Shaping a minibinder against a bacterial phosphotransferase subunit

The starting design was a minibinder of 67 residues in three helices. It lay mainly with its second and third helices against a helical face of the target, the enzyme IIA component of a bacterial oligo-beta-mannoside-specific phosphotransferase system. Nothing was measured at the bench: every structure and every effect on binding was computed.

The target sequence: MEGLELTAFQIISSVGTARSCYIEAIQAAKKSDYEEAEKLIKEGDEAFIEGHDAHAGLLQKEASGEGNTVNLLILHAEDQLMSAEAFKTIALEFIDAYKRIEALEKKA

The starting binder: DELDEVRREIEAIARLALENGVPESRLRIVRRRARRGSNLEALRYHKDSVREGLEILREAKAKADAQ

Here is the predicted structure of the unmutated complex.
Amino acid sequence: MEGLELTAFQIISSVGTARSCYIEAIQAAKKSDYEEAEKLIKEGDEAFIEGHDAHAGLLQKEASGEGNTVNLLILHAEDQLMSAEAFKTIALEFIDAYKRIEALEKKA
Amino acid sequence: DELDEVRREIEAIARLALENGVPESRLRIVRRRARRGSNLEALRYHKDSVREGLEILREAKAKADAQ
């Protein structure tokens, strides 16, 4: 129980950290700072791994037969993991878009 | 400035998380993000996420204390 709440905290805070990095990566690309954008994607990935590892710990407990109880806290934590993956995908697309925009602006 | 204010708010939330039983090792990434972040909107998202995690812990403790 206490372990579950701490694990949920870890997932939620780590995922939020990853999303923060991905958001900032988009802003760096907006300023044509693509080196910084790539650094922020990697920093976000490091944060995501910590949330993913905490989630893998929950899956290992379930596989050992300790519980199959679905609760809203676990479902919310998993939704946050999926959200972070979506933010990464979107951030990478925006980085590509800003690169193309800059190239077009230089031709003008 | 506003960035430093948000950084201070995140640190306050992290300290409350420690008081509610979160090990310091699980807060390293949270504090690093606050220290390194240079975009106000991104740090505000970070703050809101850590606050949500803290609220979960505080609600669990309040229920235990009420029993």
């Amino acid at each position: 129980m206490e372990g579950l709440e701490l694990t949920a905290f870890q997932i939620i805070s780590s995922v939020g950290t990853a999303r923060s990095c991905y958001i900032e990566a988009i802003q760096a690309a907006k300023k044509s700072d693509y080196e910084e954008a790539e650094k922020l994607i990697k920093e976000g990935d490091e944060a995501f791994i910590e949330g993913h590892d905490a989630h893998a710990g929950l899956l290992q407990k379930e596989a050992s037969g300790e519980g199959n109880t679905v609760n809203l806290l676990i479902l919310h934590a998993e939704d946050q993991l999926m959200s972070a993956e979506a933010f990464k995908t979107i951030a990478l697309e925006f980085i590509d878009a800003y690169k193309r925009i800059e190239a077009l602006e230089k031709k003008a | 400035d506003e960035l430093d204010e948000v950084r201070r708010e995140i640190e306050a939330i992290a300290r409350l998380a420690l008081e509610n039983g979160v090990p310091e090792s699980r807060l390293r990434i949270v504090r690093r993000r606050a220290r390194r972040g240079s975009n106000l909107e991104a740090l505000r998202y970070h703050k809101d996420s850590v606050r949500e995690g803290l609220e979960i812990l505080r609600e669990a403790k309040a229920k235990a204390d009420a029993q």

At one end of the interface, binder residues Ala17, Val22, Leu27 and Leu57 gathered around the target's Phe9. At the other, the binder's Arg33, Ser38, Asn39 and Ala42 met the target's Glu24. Each new design was made from the best so far, called the reference, and compared with it. Substitutions were always in the binder.

The first design put lysine in place of Ala42, a third-helix residue that rested against target Ile23 and Glu24 and hydrogen-bonded through its backbone to target Ser20. This was predicted to diminish binding greatly. No reliable bound arrangement emerged, perhaps because lysine was too long for the space, whatever its attraction to glutamate.

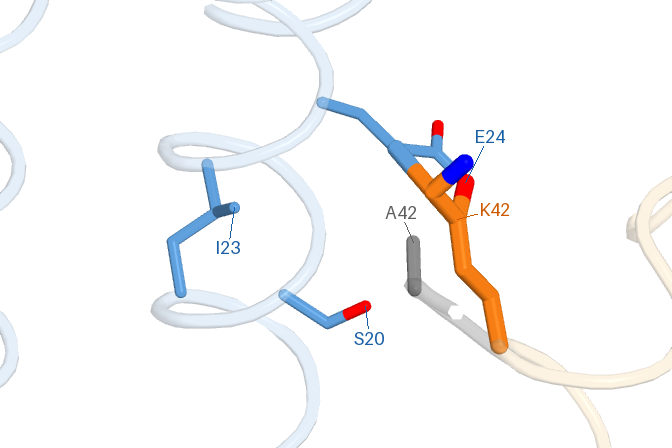
Lysine (orange) in place of binder Ala42 (gray), with target Ser20, Ile23 and Glu24 (blue). Dashes in these pictures mark polar contacts in a single prediction; the text goes by what most predictions agree on, which may be fewer bonds.

In the loop between the second and third helices, lysine went in place of Gly37 and threonine in place of Ser38. The glycine had grazed target Glu24, while the serine hydrogen-bonded to it through both backbone and side chain. The pair was predicted to diminish binding sharply, and the binder's placement became uncertain. Either substitution could have strained the turn.

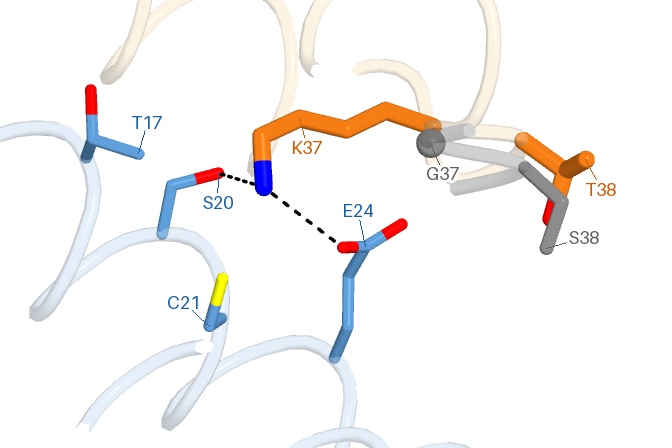
Lysine and threonine in place of Gly37 and Ser38, with target Thr17, Ser20, Cys21 and Glu24.

Next came glutamine in place of Gly53, where the third helix passed lightly over target Phe9 and Ile12. Predicted binding was much diminished. There was no trustworthy complex to inspect, but a long polar side chain was probably a poor match for this close, hydrophobic surface.

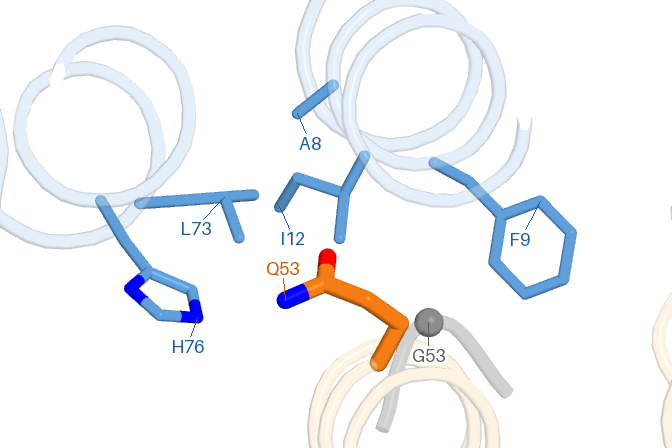
Glutamine in place of Gly53, with target Ala8, Phe9, Ile12, Leu73 and His76.

Another design had alanine in place of the same Gly53, beside target Phe9 and Ile12. It was predicted to boost binding and became the reference, so Ala53 was carried forward. The alanine nestled against target Phe9, Ile12 and Ser13. Binder Arg26, His46 and Ile56 gained contacts with target Leu6, Ser20 and Ile12, respectively, although His46 lost a hydrogen bond to target Thr17. A methyl group probably filled a gap too small for glutamine, and alanine also favors a helix more than glycine does.

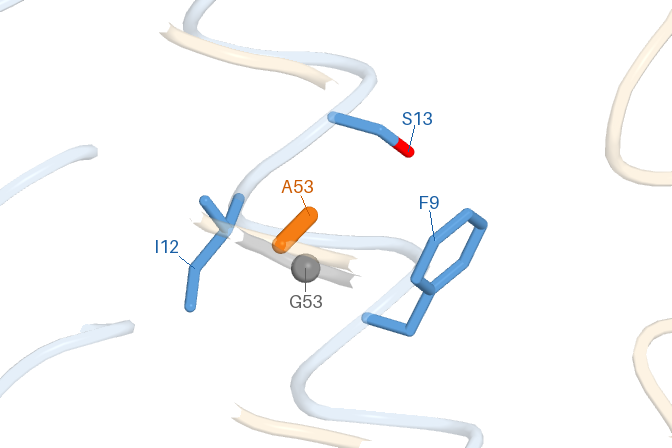
Alanine in place of Gly53, with target Phe9, Ile12 and Ser13.

On the second helix, histidine was tried in place of Val30, which only just reached target Ser13 and Thr17. The substitution was predicted to diminish binding severely. Yet histidine hydrogen-bonded to both residues and pressed against Ser13, so the contacts did not explain the loss. Burying a bulky polar ring may have cost more than those bonds repaid.

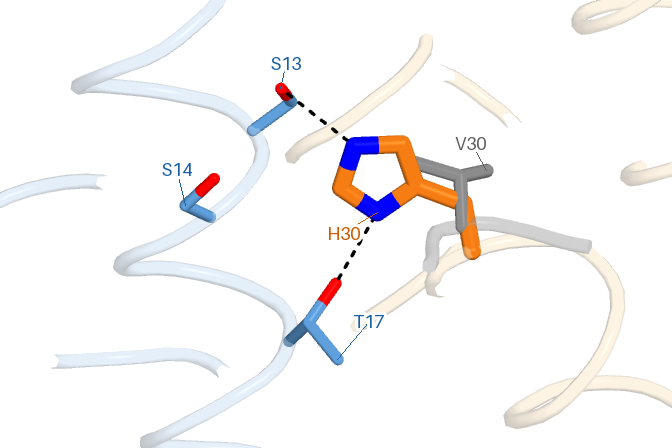
Histidine in place of Val30, with target Ser13, Ser14 and Thr17.

Leucine in place of Ala14 was then combined with isoleucine in place of Arg26. Ala14, on the first helix, had no lasting contact with the target, while Arg26, on the second, lay against target Leu6 and Gln10. Predicted binding was essentially unchanged, and neither substitution was kept. Leu14 stayed out of the interface, and Ile26 held the arginine's contacts and added target Phe9. Binder Val30 and Arg33 also settled against target Ser13 and Glu24, respectively, but the extra packing brought no evident net benefit.

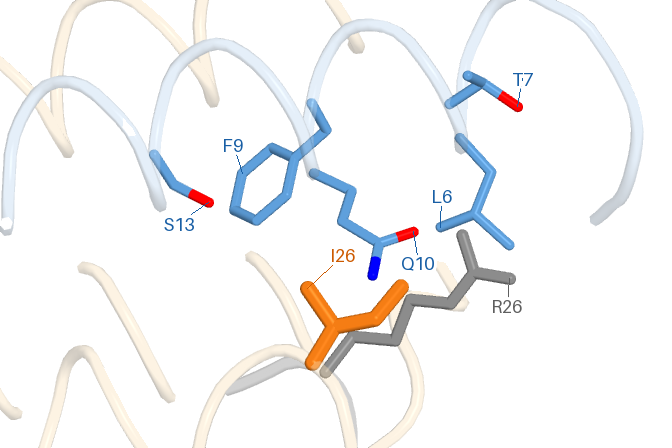
Isoleucine in place of Arg26, with target Leu6, Phe9 and Gln10.

Isoleucine in place of Arg26 returned alongside histidine in place of Val30, altering the residues that faced target Leu6, Gln10, Ser13 and Thr17. Together they were predicted to diminish binding greatly, and the binder could not be placed with confidence. Histidine was the likelier cause, having done similar harm alone.

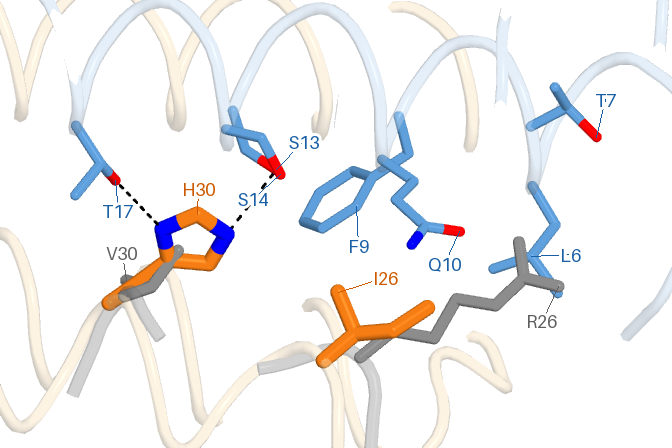
Isoleucine and histidine in place of Arg26 and Val30, with target Leu6, Phe9, Gln10, Ser13 and Thr17.

Histidine in place of Val30, near target Ser13 and Thr17, was also paired with aspartate in place of Asn39. That loop asparagine touched target Glu24 and Gln27, its backbone hydrogen-bonding to Glu24. The design was predicted to diminish binding, though less than histidine alone had. Asp39 preserved the loop contacts, and His30 again bonded to Ser13 and Thr17, now also touching target Ser14. Binder His46 regained its bond to Thr17, but it and Ile56 lost the packing that had come with Ala53. The milder loss suggested that aspartate offset part of histidine's cost.

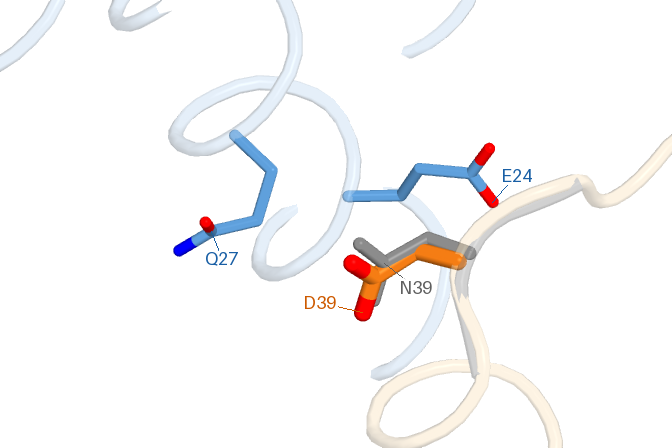
Aspartate in place of Asn39, with target Glu24 and Gln27.

In the loop after the first helix, methionine went in place of Gly21, which brushed target Met1. Computed binding was heavily diminished, with no dependable model of the complex. The turn may have needed a backbone shape that methionine adopts poorly.

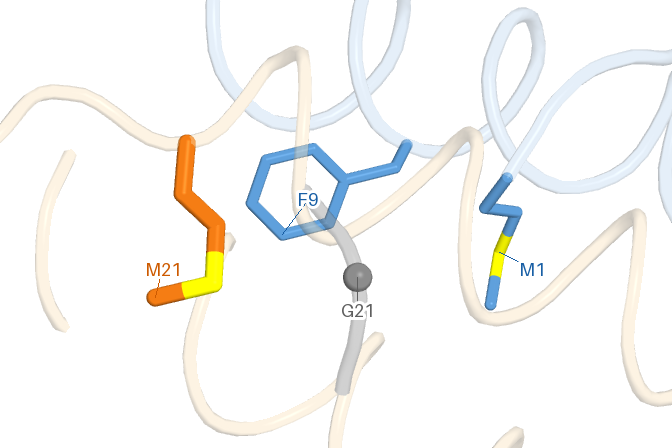
Methionine in place of Gly21, overlaid on the reference's pose, with target Met1 and Phe9.

With aspartate in place of that same Gly21, at the fringe of target Met1, predicted binding stayed about level, and the reference was retained. Asp21 leaned on Met1, while binder Ile56 lost contact with target Ile12. Aspartate tolerates glycine-like turn geometry better than most residues, which could explain why it fared differently from methionine.

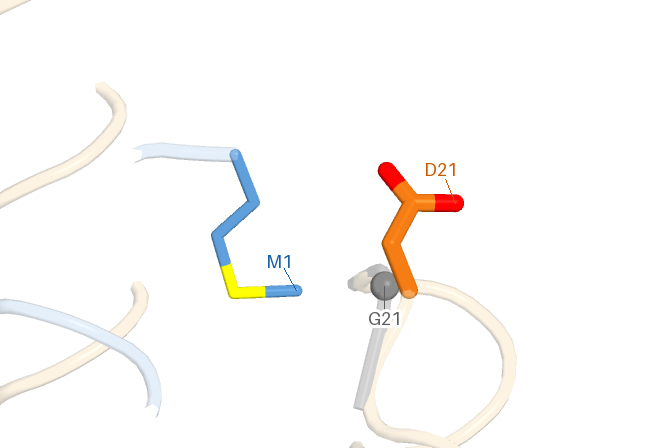
Aspartate in place of Gly21, with target Met1.

The next design had tyrosine in place of Asn39, against target Glu24 and Gln27, and glutamine in place of Leu54, a third-helix residue that skimmed target Phe9. It was predicted to diminish binding drastically and gave no convincing bound position. Tyrosine might have disturbed the loop, or glutamine the binder's hydrophobic packing; the effects could not be separated.

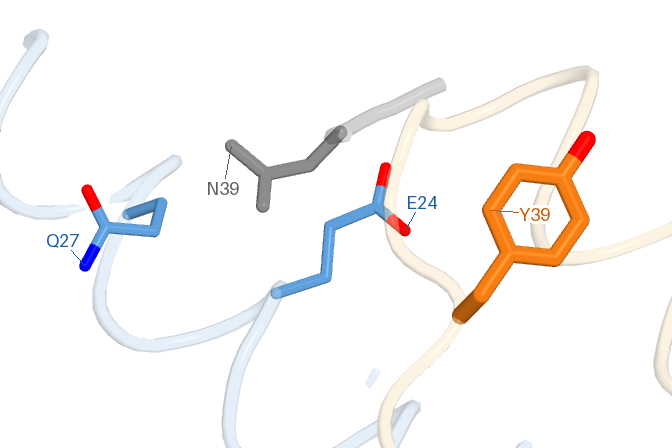
Tyrosine in place of Asn39, overlaid on the reference's pose, with target Glu24 and Gln27.

Serine in place of Ala42 added a hydroxyl where alanine met target Ser20, Ile23 and Glu24. This was predicted to diminish binding. Serine kept those contacts and added a hydrogen bond to Glu24, while binder Arg26 slipped off target Leu6. Taken with the lysine result, this suggested a snug site that preferred a small, nonpolar, helix-forming residue.

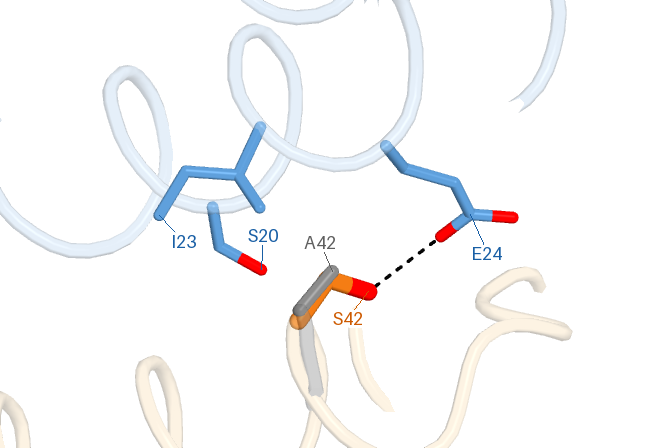
Serine in place of Ala42, with target Ser20, Ile23 and Glu24.

Back on the second helix, valine went in place of Ile29 and methionine in place of Arg33. Ile29 had touched target Ala47 and Glu50. Arg33 had stretched along target Thr17, Ser20 and Cys21, hydrogen-bonding to Ser20 and forming a salt bridge with target Glu24. Binding was predicted to be greatly diminished, and the docking was left unresolved. Methionine could not reproduce arginine's polar network, a plausible cause, though the shorter valine may have contributed.

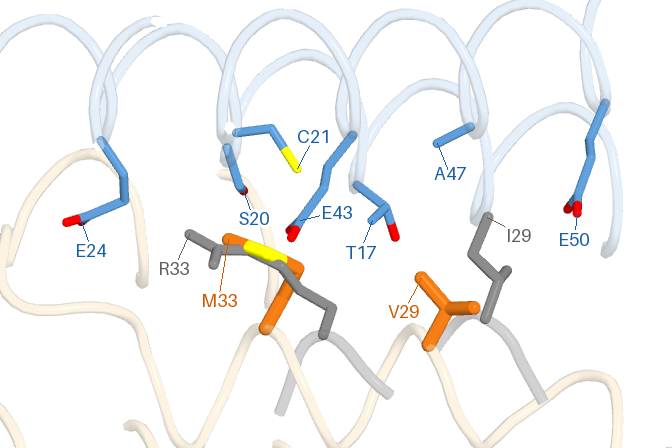
Valine and methionine in place of Ile29 and Arg33, with target Thr17, Ser20, Cys21, Glu24, Ala47 and Glu50.

Leucine in place of Arg26, which touched target Leu6 and Gln10, came with alanine in place of Val30, at the edge of target Ser13 and Thr17. The combination was predicted to diminish binding. Leu26 reached only Gln10, and Ala30 remained a marginal contact. Binder Ile29 and Arg33 gained packing against target Thr17 and Glu24, respectively, but binder Ile56 left target Leu73. The shorter side chains may have changed how the binder sat, though neither was tested alone.

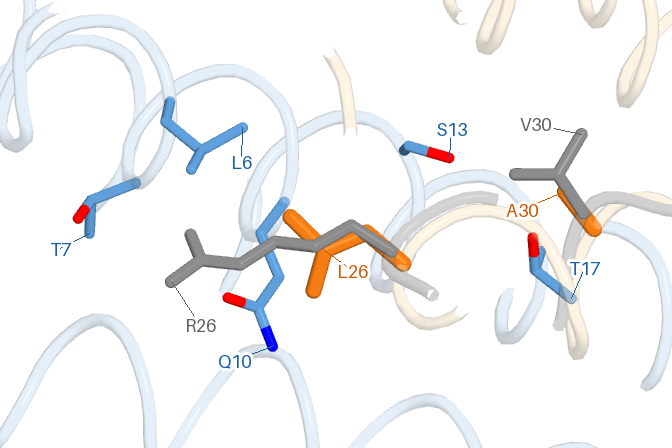
Leucine and alanine in place of Arg26 and Val30, with target Leu6, Gln10, Ser13 and Thr17.

Histidine in place of Gly37, the loop residue in faint contact with target Glu24, was predicted to diminish binding steeply. The ring lay against target Ser20, Cys21 and Glu24 and hydrogen-bonded to Ser20 and Glu24. Meanwhile, binder Arg33 lost all its contacts with Ser20 and formed a salt bridge with target Glu43. Histidine seemed to have won its contacts by displacing a better partner.

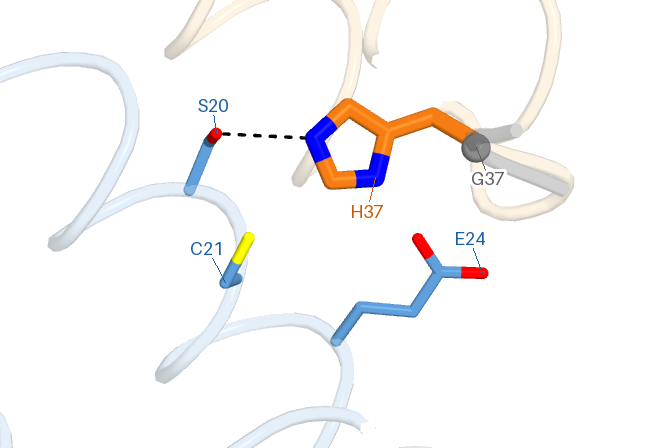
Histidine in place of Gly37, with target Ser20, Cys21 and Glu24.

In the same loop, lysine went in place of Ser38 and aspartate in place of Asn39. Both old residues had bonded to target Glu24 through their backbones, the serine also through its hydroxyl, and the asparagine had rested on Glu24 and target Gln27. The pair was predicted to boost binding, and both joined Ala53 in the new reference. The backbone bonds and loop packing survived, while the hydroxyl bond and binder Arg26's contact with target Leu6 disappeared, so contacts alone did not account for the gain. Lysine may have complemented the acidic target surface, and aspartate may have capped the start of the third helix. Aspartate's earlier showing beside His30 hinted that it contributed, but its share here was unknown.

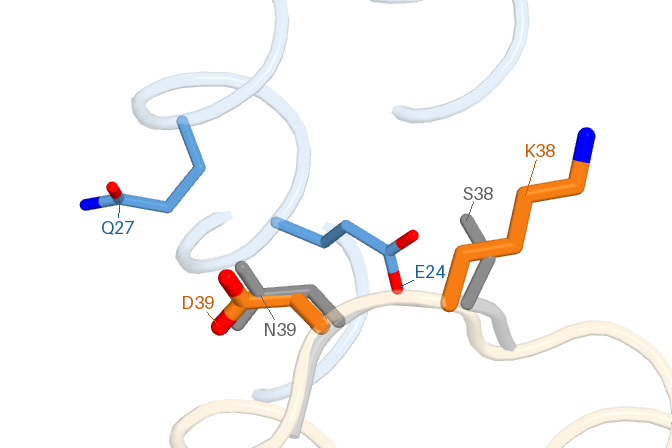
Lysine and aspartate in place of Ser38 and Asn39, with target Glu24 and Gln27.

On this reference, isoleucine was again put in place of Arg26, now touching only target Gln10, and histidine in place of Val30, beside target Ser13 and Thr17. The design was predicted to diminish binding greatly. Ile26 contacted target Leu6, Phe9 and Gln10, and His30 hydrogen-bonded to Ser13 and Thr17. However, binder Ile29 lost target Ser14, and binder His46 traded packing on target Ser20 for a bond to Thr17. The histidine probably crowded the middle of the interface.

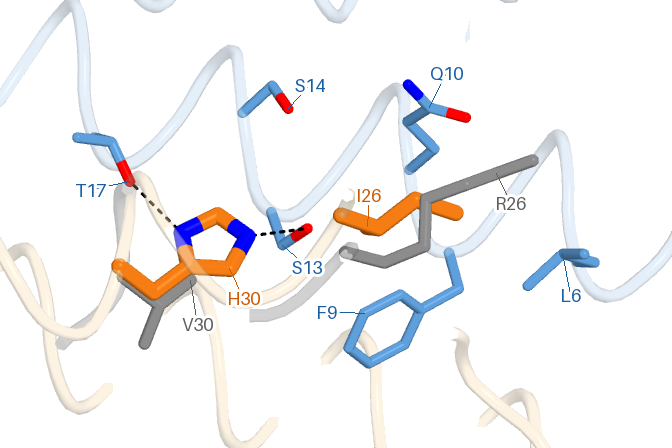
Isoleucine and histidine in place of Arg26 and Val30, with target Leu6, Phe9, Gln10, Ser13, Ser14 and Thr17.

The best design overall carried alanine in place of Gly53, lysine in place of Ser38 and aspartate in place of Asn39. Together these were predicted to boost binding greatly over the start, with a confidently modelled interface.

Its sequence: DELDEVRREIEAIARLALENGVPESRLRIVRRRARRGKDLEALRYHKDSVREALEILREAKAKADAQ

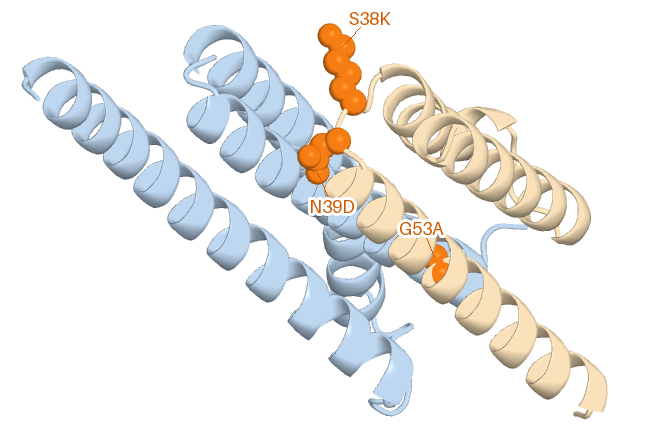
The whole final complex, with the target pale blue, the binder pale orange and the side chains that differ from the start as orange spheres.

What did this target want from a binder? Around its Leu6, Phe9 and Ile12, the predictions favored hydrophobic cover, supplied by binder Ala17, Val22, Leu27, Ala53, Ile56 and Leu57, with alanine suiting position 53 better than glycine or glutamine. Around its Ser20 and Glu24, they favored a binder with arginine at 33, alanine at 42 and a loop of Gly37, Lys38 and Asp39 that offered backbone hydrogen bonds to the glutamate. In the best design, binder Arg28, Arg32 and Arg36 also formed salt bridges with target Glu50, Glu46 and Glu43, respectively, though those positions were never varied.

The predictions disfavored large side chains at binder positions 37, 42 and 53, methionine at 21, and every design with histidine in place of Val30. Added hydrogen bonds at 30, 37 and 42 all came with weaker predicted binding, so the favored course was to fill small gaps with small groups and leave room for the polar contacts already there.